Nanobody design against a Bifidobacterium Gp53 family protein

The target was a Gp53 family protein from Bifidobacterium, possibly a single domain of it.

Target sequence: MRIELTVDVPPAHWVTENGPHGSHWALSRKRRALKELGYLRCLNGARGVHMAKAHVTAYVQYPSNNRADPTNAGPTAKPIIDGFTWAGLWLDDDSAHVLGPDFRREQGTTGVKGLHRIRFVVEDASAVAVGREA

Starting nanobody, numbered sequentially along the chain: QVQLVESGGGLVQAGGSLRLSCAASGYISDLLSMGWYRQAPGKERELVAGIILYDGVTYYADSVKGRFTISRDNAKNTVYLQMNSLKPEDTAVYYCAARDWDDPGKEYWGQGTQVTVSS

Computed backbone of the complex, before any changes:
């Protein structure tokens, strides 16, 4: 089973590993908002879907043709994935349940100033589908 | 300490429109999001639409996308659900809900408002 969950991340919610010097409160708000976005996206795009074990690939689309390494999306993607967990997509987002995310750079820009987009490709890794039509 | 009061439900013919309102009062500075859920008889409660209060980002269930619009009035701490092109399958009790910034499991719920769409 394979699903895709795409999340638009406004500039106010984008988090980097070397984020600005700010209060812990500001960073906590961004993470909580990102978790809510993930939760709502999952309820909208994968309601009732549960995977005992999943592999996640995150395709990161940037607002510009910069040279950013897509692994820089890690601090933003982690709270979003916590939102998927909260929505019931899997039991927990630890390594026993979630493989990855593997980060890839999406081709092209988002076309909107400051807007990032992450396309999460989620593939069931818990079982091999048993073919009944071969 | 947050109270949510829904209004605007009623009986409407298929193809018609209704506008639901949810007024939030009390200790509202801690709210992260507000949204609408619905529950038809014998079915589980389902998300209809949500809005992040901090920046106005909205989300919709696929079943209502393009027909329903969630919005808010910052001055009144009120969230609206404009429901257009209503169908009999939209018949349900509609609940306003709010979620807390600091406690991810803490939810506030209104008493619900009935929406009935006749064919």
């Amino acid at each position: 089973m394979r699903i895709e969950l795409t999340v638009d991340v406004p500039p106010a919610h984008w988090v980097t590993e070397n984020g600005p010097h700010g209060s812990h409160w500001a960073l906590s708000r961004k993470r909580r908002a990102l978790k809510e976005l993930g939760y709502l996206r999952c309820l909208n795009g994968a309601r009732g879907v549960h995977m005992a074990k999943a592999h996640v690939t995150a395709y990161v689309q940037y607002p510009s043709n910069n040279r950013a390494d897509p692994t820089n999306a890690g601090p933003t993607a982690k709270p979003i994935i916590d939102g998927f967990t909260w929505a019931g997509l899997w039991l927990d987002d630890d390594s026993a349940h979630v493989l990855g995310p593997d980060f890839r750079r999406e081709q092209g820009t988002t076309g909107v100033k400051g807007l990032h987009r992450i396309r999460f490709v989620v593939e069931d890794a818990s079982a091999v589908a048993v073919g009944r039509e071969a | 300490q947050v109270q949510l009061v829904e209004s605007g439900g009623g009986l409407v013919q298929a193809g018609g429109s209704l506008r639901l309102s949810c007024a939030a009062s009390g200790y509202i500075s801690d709210l992260l999001s507000m949204g609408w859920y619905r529950q038809a008889p014998g079915k589980e409660r389902e998300l209809v639409a949500g809005i992040i209060l901090y920046d106005g980002v909205t989300y919709y269930a696929d079943s209502v996308k393009g027909r329903f619009t969630i919005s808010r009035d910052n001055a009144k701490n009120t969230v609206y659900l404009q429901m257009n092109s209503l169908k009999p399958e939209d018949t349900a009790v509609y609940y306003c809900a709010a979620r807390d910034w600091d406690d991810p499991g803490k939810e506030y719920w209104g008493q619900g408002t009935q929406v009935t769409v006749s064919s």

Nothing was measured in the lab, so every structure and outcome here is a computer prediction.

Round 1 tested R99Y in the binder's CDR3, which scored far below the starting design. R99 had formed a salt bridge with target E36 and rested against target Y39 and W86. The variant could not be placed reliably on the target. Losing the charge pair probably outweighed any relief from removing a positive charge near target R32.

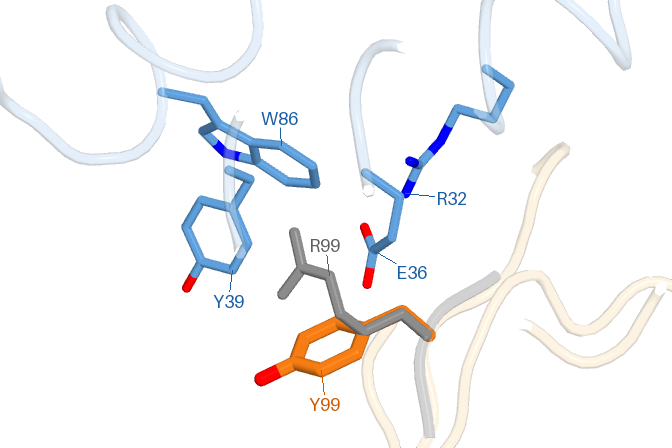
R99Y laid onto the earlier pose near target R32, E36, Y39 and W86, with the old side chain gray, the new one orange and the target blue. These views use one predicted model apiece and draw its polar contacts as dashes; the discussion ignores those that don't recur across predictions.

Round 2 combined R99Y with G105P, also in CDR3, and was predicted to bind much more weakly than the start. Binder G105 had only grazed target W86. Proline restricts a loop's backbone, but it did not make up for the missing arginine, and the binding position was again uncertain.

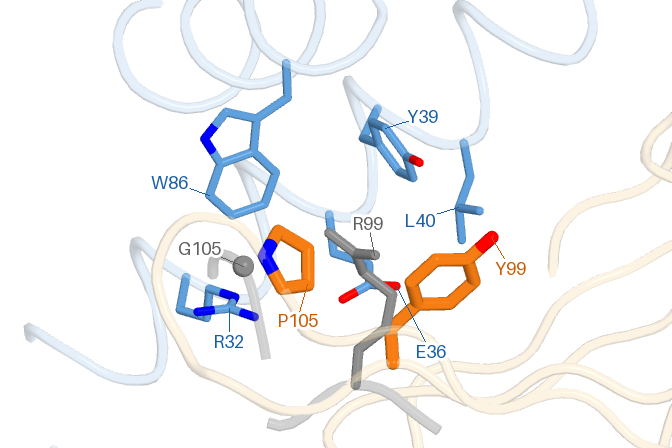
R99Y and G105P with target R32, E36, Y39, L40 and W86.

In round 3, L32V in CDR1 and I52V in CDR2 together scored below the start. Binder L32 had lain against target R32 and E36, and binder I52 against target E36 and L37. Shorter valines may have fallen short of that helix, though no dependable complex emerged to show which edit mattered.

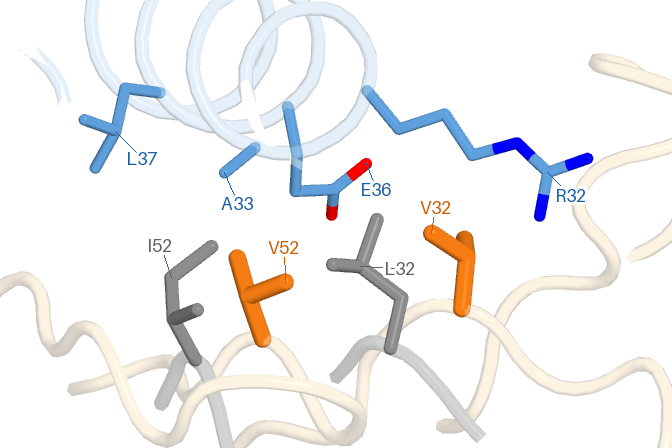
I52V and L32V with target R32, A33, E36 and L37.

Round 4 paired L32H with R99L and scored far below the start, with no trustworthy arrangement of the two chains. Leucine, like tyrosine, could not form a salt bridge with target E36. That was a plausible cause, although the histidine replacing the leucine beside target R32 may have contributed.

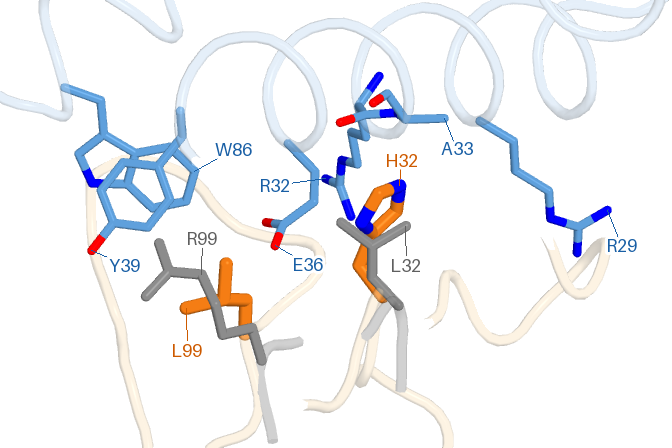
R99L and L32H with target R29, R32, A33, E36, Y39 and W86.

Round 5 made Y54W in CDR2 and E107T in CDR3, and the pair was predicted to bind more tightly than the start. Binder Y54 had just brushed target H13, whereas the larger tryptophan ring lay against target R29 and A33. Binder position 107 had no lasting contact before or after, and binder R99 lost touch with target W86. The added ring surface was the likelier explanation, though neither edit was tested alone. Both were carried forward.

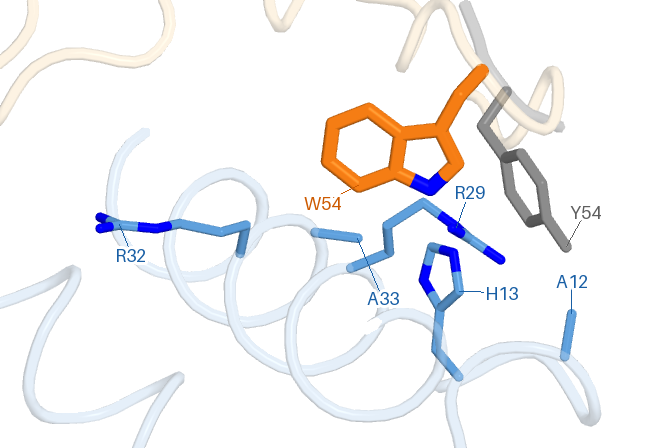
Y54W with target A12, H13, R29, R32 and A33.

Round 6 changed one CDR2 residue, D55S, and scored far above the best design so far. Serine kept the aspartate's hydrogen bond and close contact with target H13, while nearby binder I52 gained contacts with target H13, A33 and L37. A smaller, uncharged hydrogen-bonding group apparently let the loop sit closer to the target. S55 was kept.

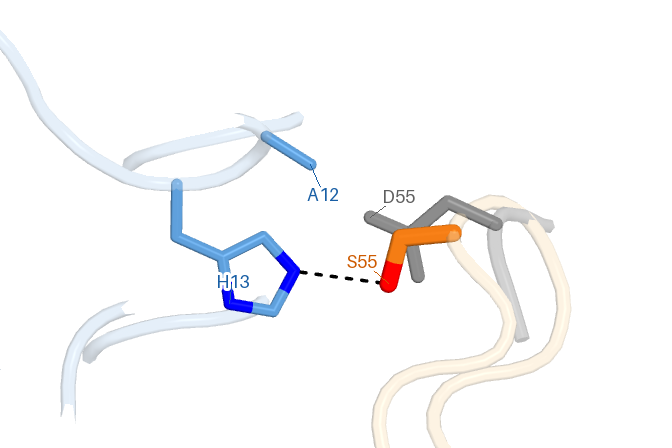
D55S with target A12 and H13.

With I52L in round 7, the nanobody was predicted to bind much more weakly than the best design so far. Isoleucine had touched target H13, A33, E36 and L37, but leucine retained only E36 and L37. Binder D62 in the framework also lost a backbone hydrogen bond with target N44. The two side chains are the same size and branch at different atoms, so shape seemed to matter here.

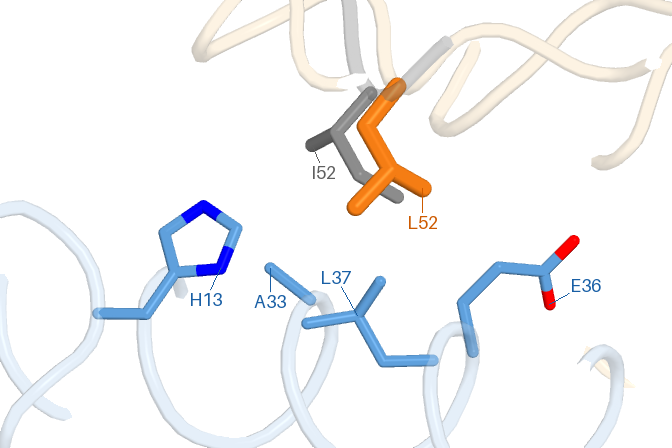
I52L with target H13, A33, E36 and L37.

Round 8 tried W54V, which scored far below the best design so far. Tryptophan had by then spanned target H13, R29, K30 and A33, while valine hardly reached R29 and A33. Binder I52, D62 and W101 lost contacts too, and new ones from binder L32 and R99 did not compensate. A small side chain probably left this broad patch uncovered.

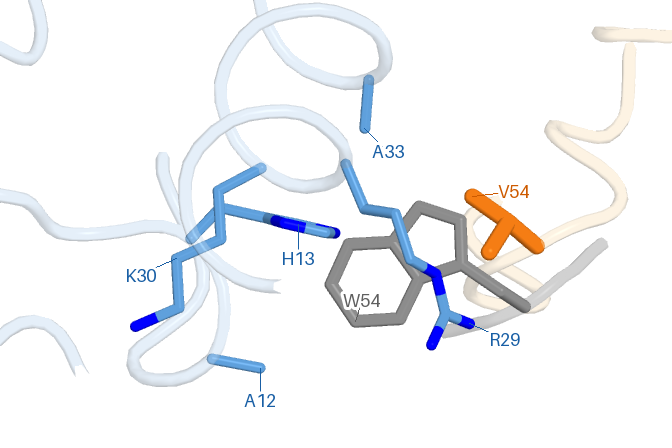
W54V with target A12, H13, R29, K30 and A33.

In round 9, D102N in CDR3 scored about level with the best design so far and was not kept. The aspartate had only skimmed target R32, and asparagine made no persistent contact. The negative charge appeared to contribute little at the edge of the interface.

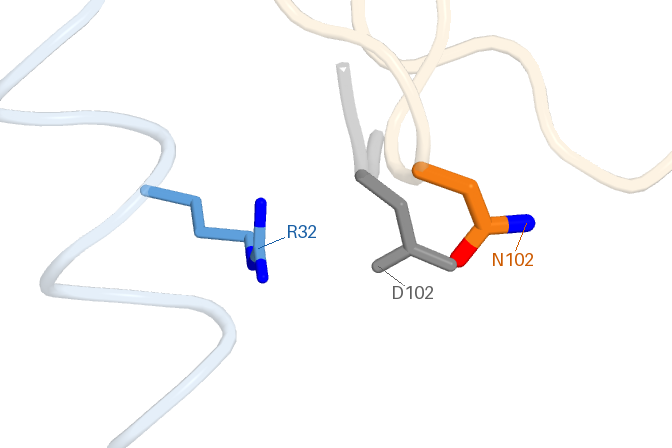
D102N with target R32.

Round 10 tested S55Q and was predicted to bind far more weakly than the best design so far. Glutamine lost serine's hydrogen bond to target H13 and merely grazed target A12 and H13. Binder I52 lost H13 as well, and binder D62 lost its bonds to target R41 and N44, although binder R99 gained a hydrogen bond to target Y39. The longer side chain probably did not fit where serine had.

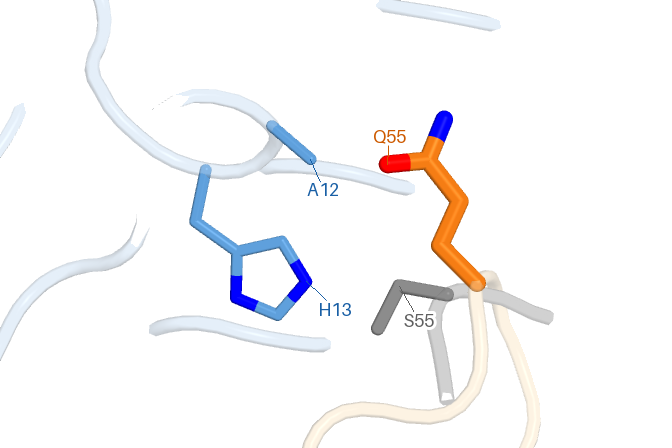
S55Q with target A12 and H13.

Round 11 brought together S29F in CDR1 and W54F, and scored below the best design so far. Neither residue at binder position 29 held a contact. F54 still covered target H13, R29 and A33 but missed K30, and binder I52 lost target A33. The smaller ring looked like a partial substitute for tryptophan, though S29F could have played a part.

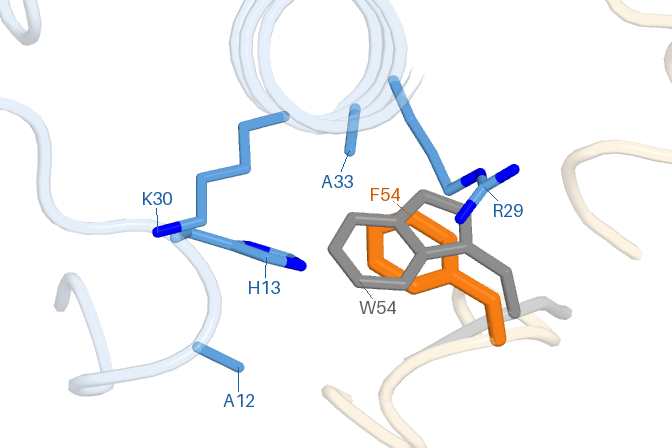
W54F with target A12, H13, R29, K30 and A33.

For round 12 the edits were V57I in CDR2 and D102E, and the result scored far below the best design so far. Binder V57 had touched target P10 and H13, but isoleucine kept only P10. Binder I52 lost target H13, W54 lost target K30, and S55 lost its hydrogen bond to H13. Since binder position 102 stayed marginal, the extra bulk at 57 was the likelier cause, perhaps by displacing CDR2.

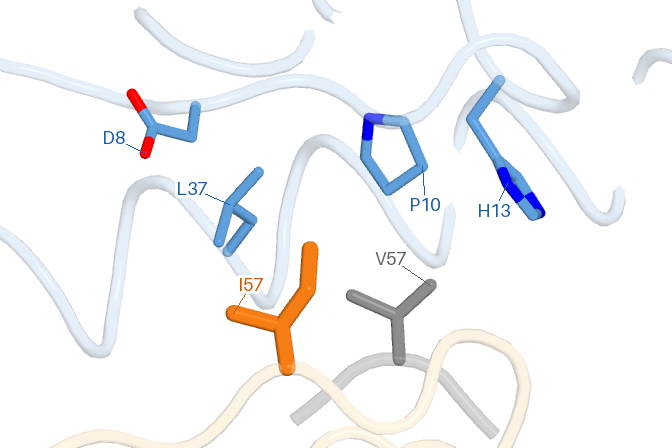
V57I with target D8, P10, H13 and L37.

Round 13 combined L32I, W54R and S55N, and was predicted to bind much more weakly than the best design so far. Its placement was too uncertain to read contacts from. The edits altered the leucine beside target R32 and E36, put a positive charge where tryptophan had met target R29 and K30, and enlarged the serine at target H13. Repulsion and crowding were both plausible but could not be separated.

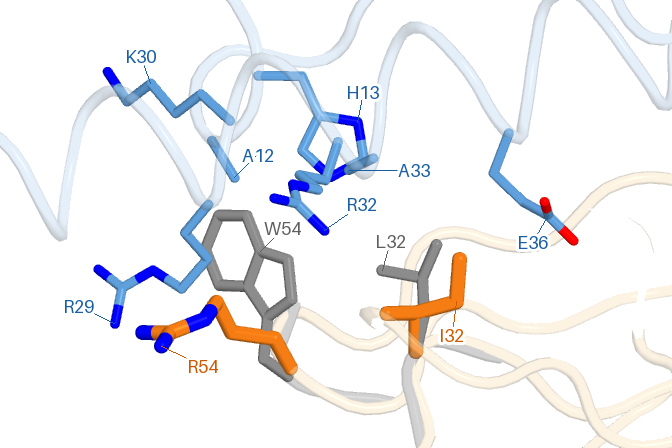
W54R and L32I laid onto the earlier pose, with target A12, H13, R29, K30, R32, A33 and E36.

Round 14 introduced L32F, T58A in CDR2 and D102S, which scored above the best design so far. Binder F32 lay against target R32 and A33, where leucine had met R32 and E36. Binder position 58 stayed clear of the target, and S102 lightly touched target R32 and W86. Binder D103 gained a hydrogen bond and close contact with target W86, while binder I52, W54 and W101 lost some interactions. The mixed changes did not single out a cause, and all three edits were carried forward.

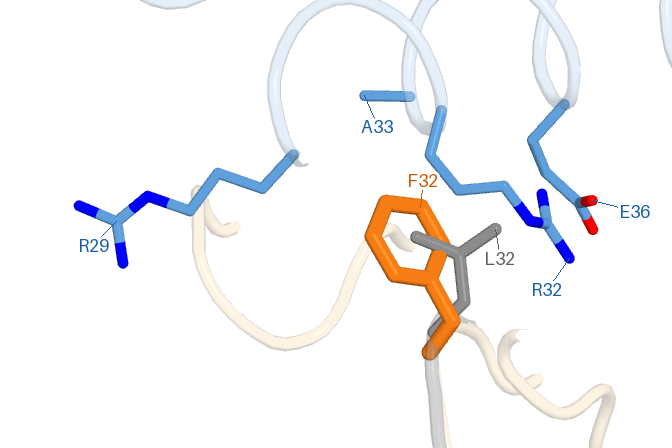
L32F with target R29, R32, A33 and E36.

In round 15, F32Y, Y59L in CDR2 and R99A together scored far below the best design so far, and no reliable complex was found. Binder Y59 had rested on target L40, R41 and N44 and hydrogen-bonded to R41 and N44, which a leucine side chain cannot do. Alanine removed the salt bridge to target E36, and Y32 added a hydroxyl to the ring beside target R32 and A33. Either lost polar anchor might have explained the drop.

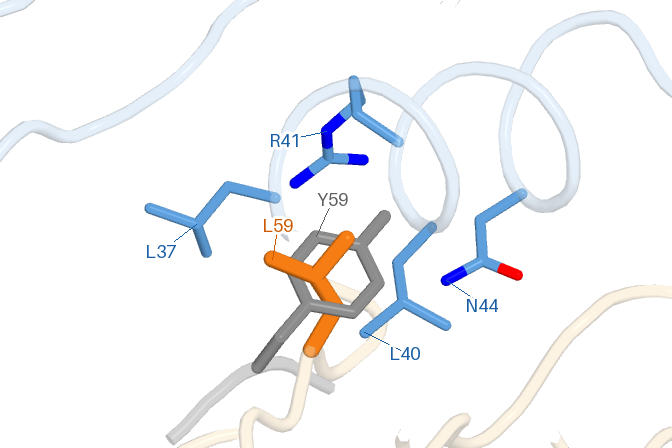
Y59L with target L37, L40, R41 and N44.

Round 16 tested F32D with P104Y in CDR3, and was predicted to bind more tightly than the best design so far. In place of the ring's contacts with target R32 and A33, binder D32 formed salt bridges with target R29 and R32. Binder S29 and L31 gained backbone hydrogen bonds with target R29, and binder R99 no longer sat close to target R32. Binder Y59 and D100 lost hydrogen bonds, and Y104 only brushed target W86, which proline had rested on. Charge pairing was the likelier source of the gain, though it was not isolated. Both edits were kept.

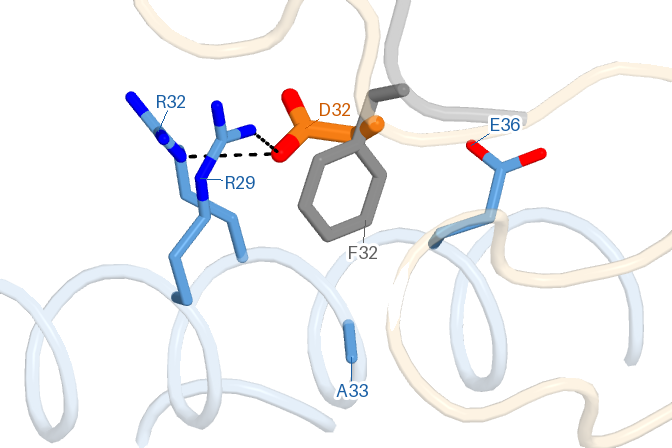
F32D with target R29, R32, A33 and E36.

The round 16 design was the best overall. It carried L32D, Y54W, D55S, T58A, D102S, P104Y and E107T, scored far above the start, and had a confidently predicted interface.

Final nanobody: QVQLVESGGGLVQAGGSLRLSCAASGYISDLDSMGWYRQAPGKERELVAGIILWSGVAYYADSVKGRFTISRDNAKNTVYLQMNSLKPEDTAVYYCAARDWSDYGKTYWGQGTQVTVSS

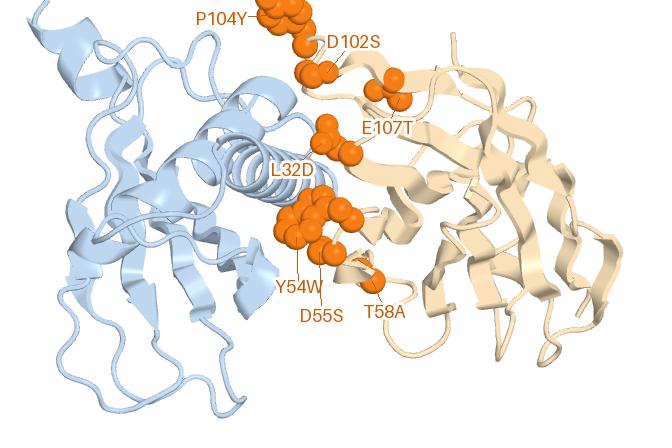
The final complex, with the target pale blue, the binder pale orange and side chains that differ from the start as orange spheres.

The predictions favored a binder that matched the charges along the target's helix: arginine at binder position 99 for target E36, and probably aspartate at 32 for target R29 and R32. Around target H13 they favored a closely fitted CDR2, with isoleucine at 52, a broad tryptophan ring at 54, a small serine at 55 and valine at 57. Binder Y59 supplied a ring and hydroxyl for target L40, R41 and N44. Binder S33 and W101 hydrogen-bonded to target E36, and framework Y37, L47 and D62 met target L40, L43 and N44, but these binder positions were never varied.

The changes to avoid, by the same predictions, were replacing binder R99, shrinking W54, reshaping I52 and enlarging S55 or probably V57. Binder position 102 seemed more tolerant, while the value of the edits at 58, 104 and 107 remained unresolved.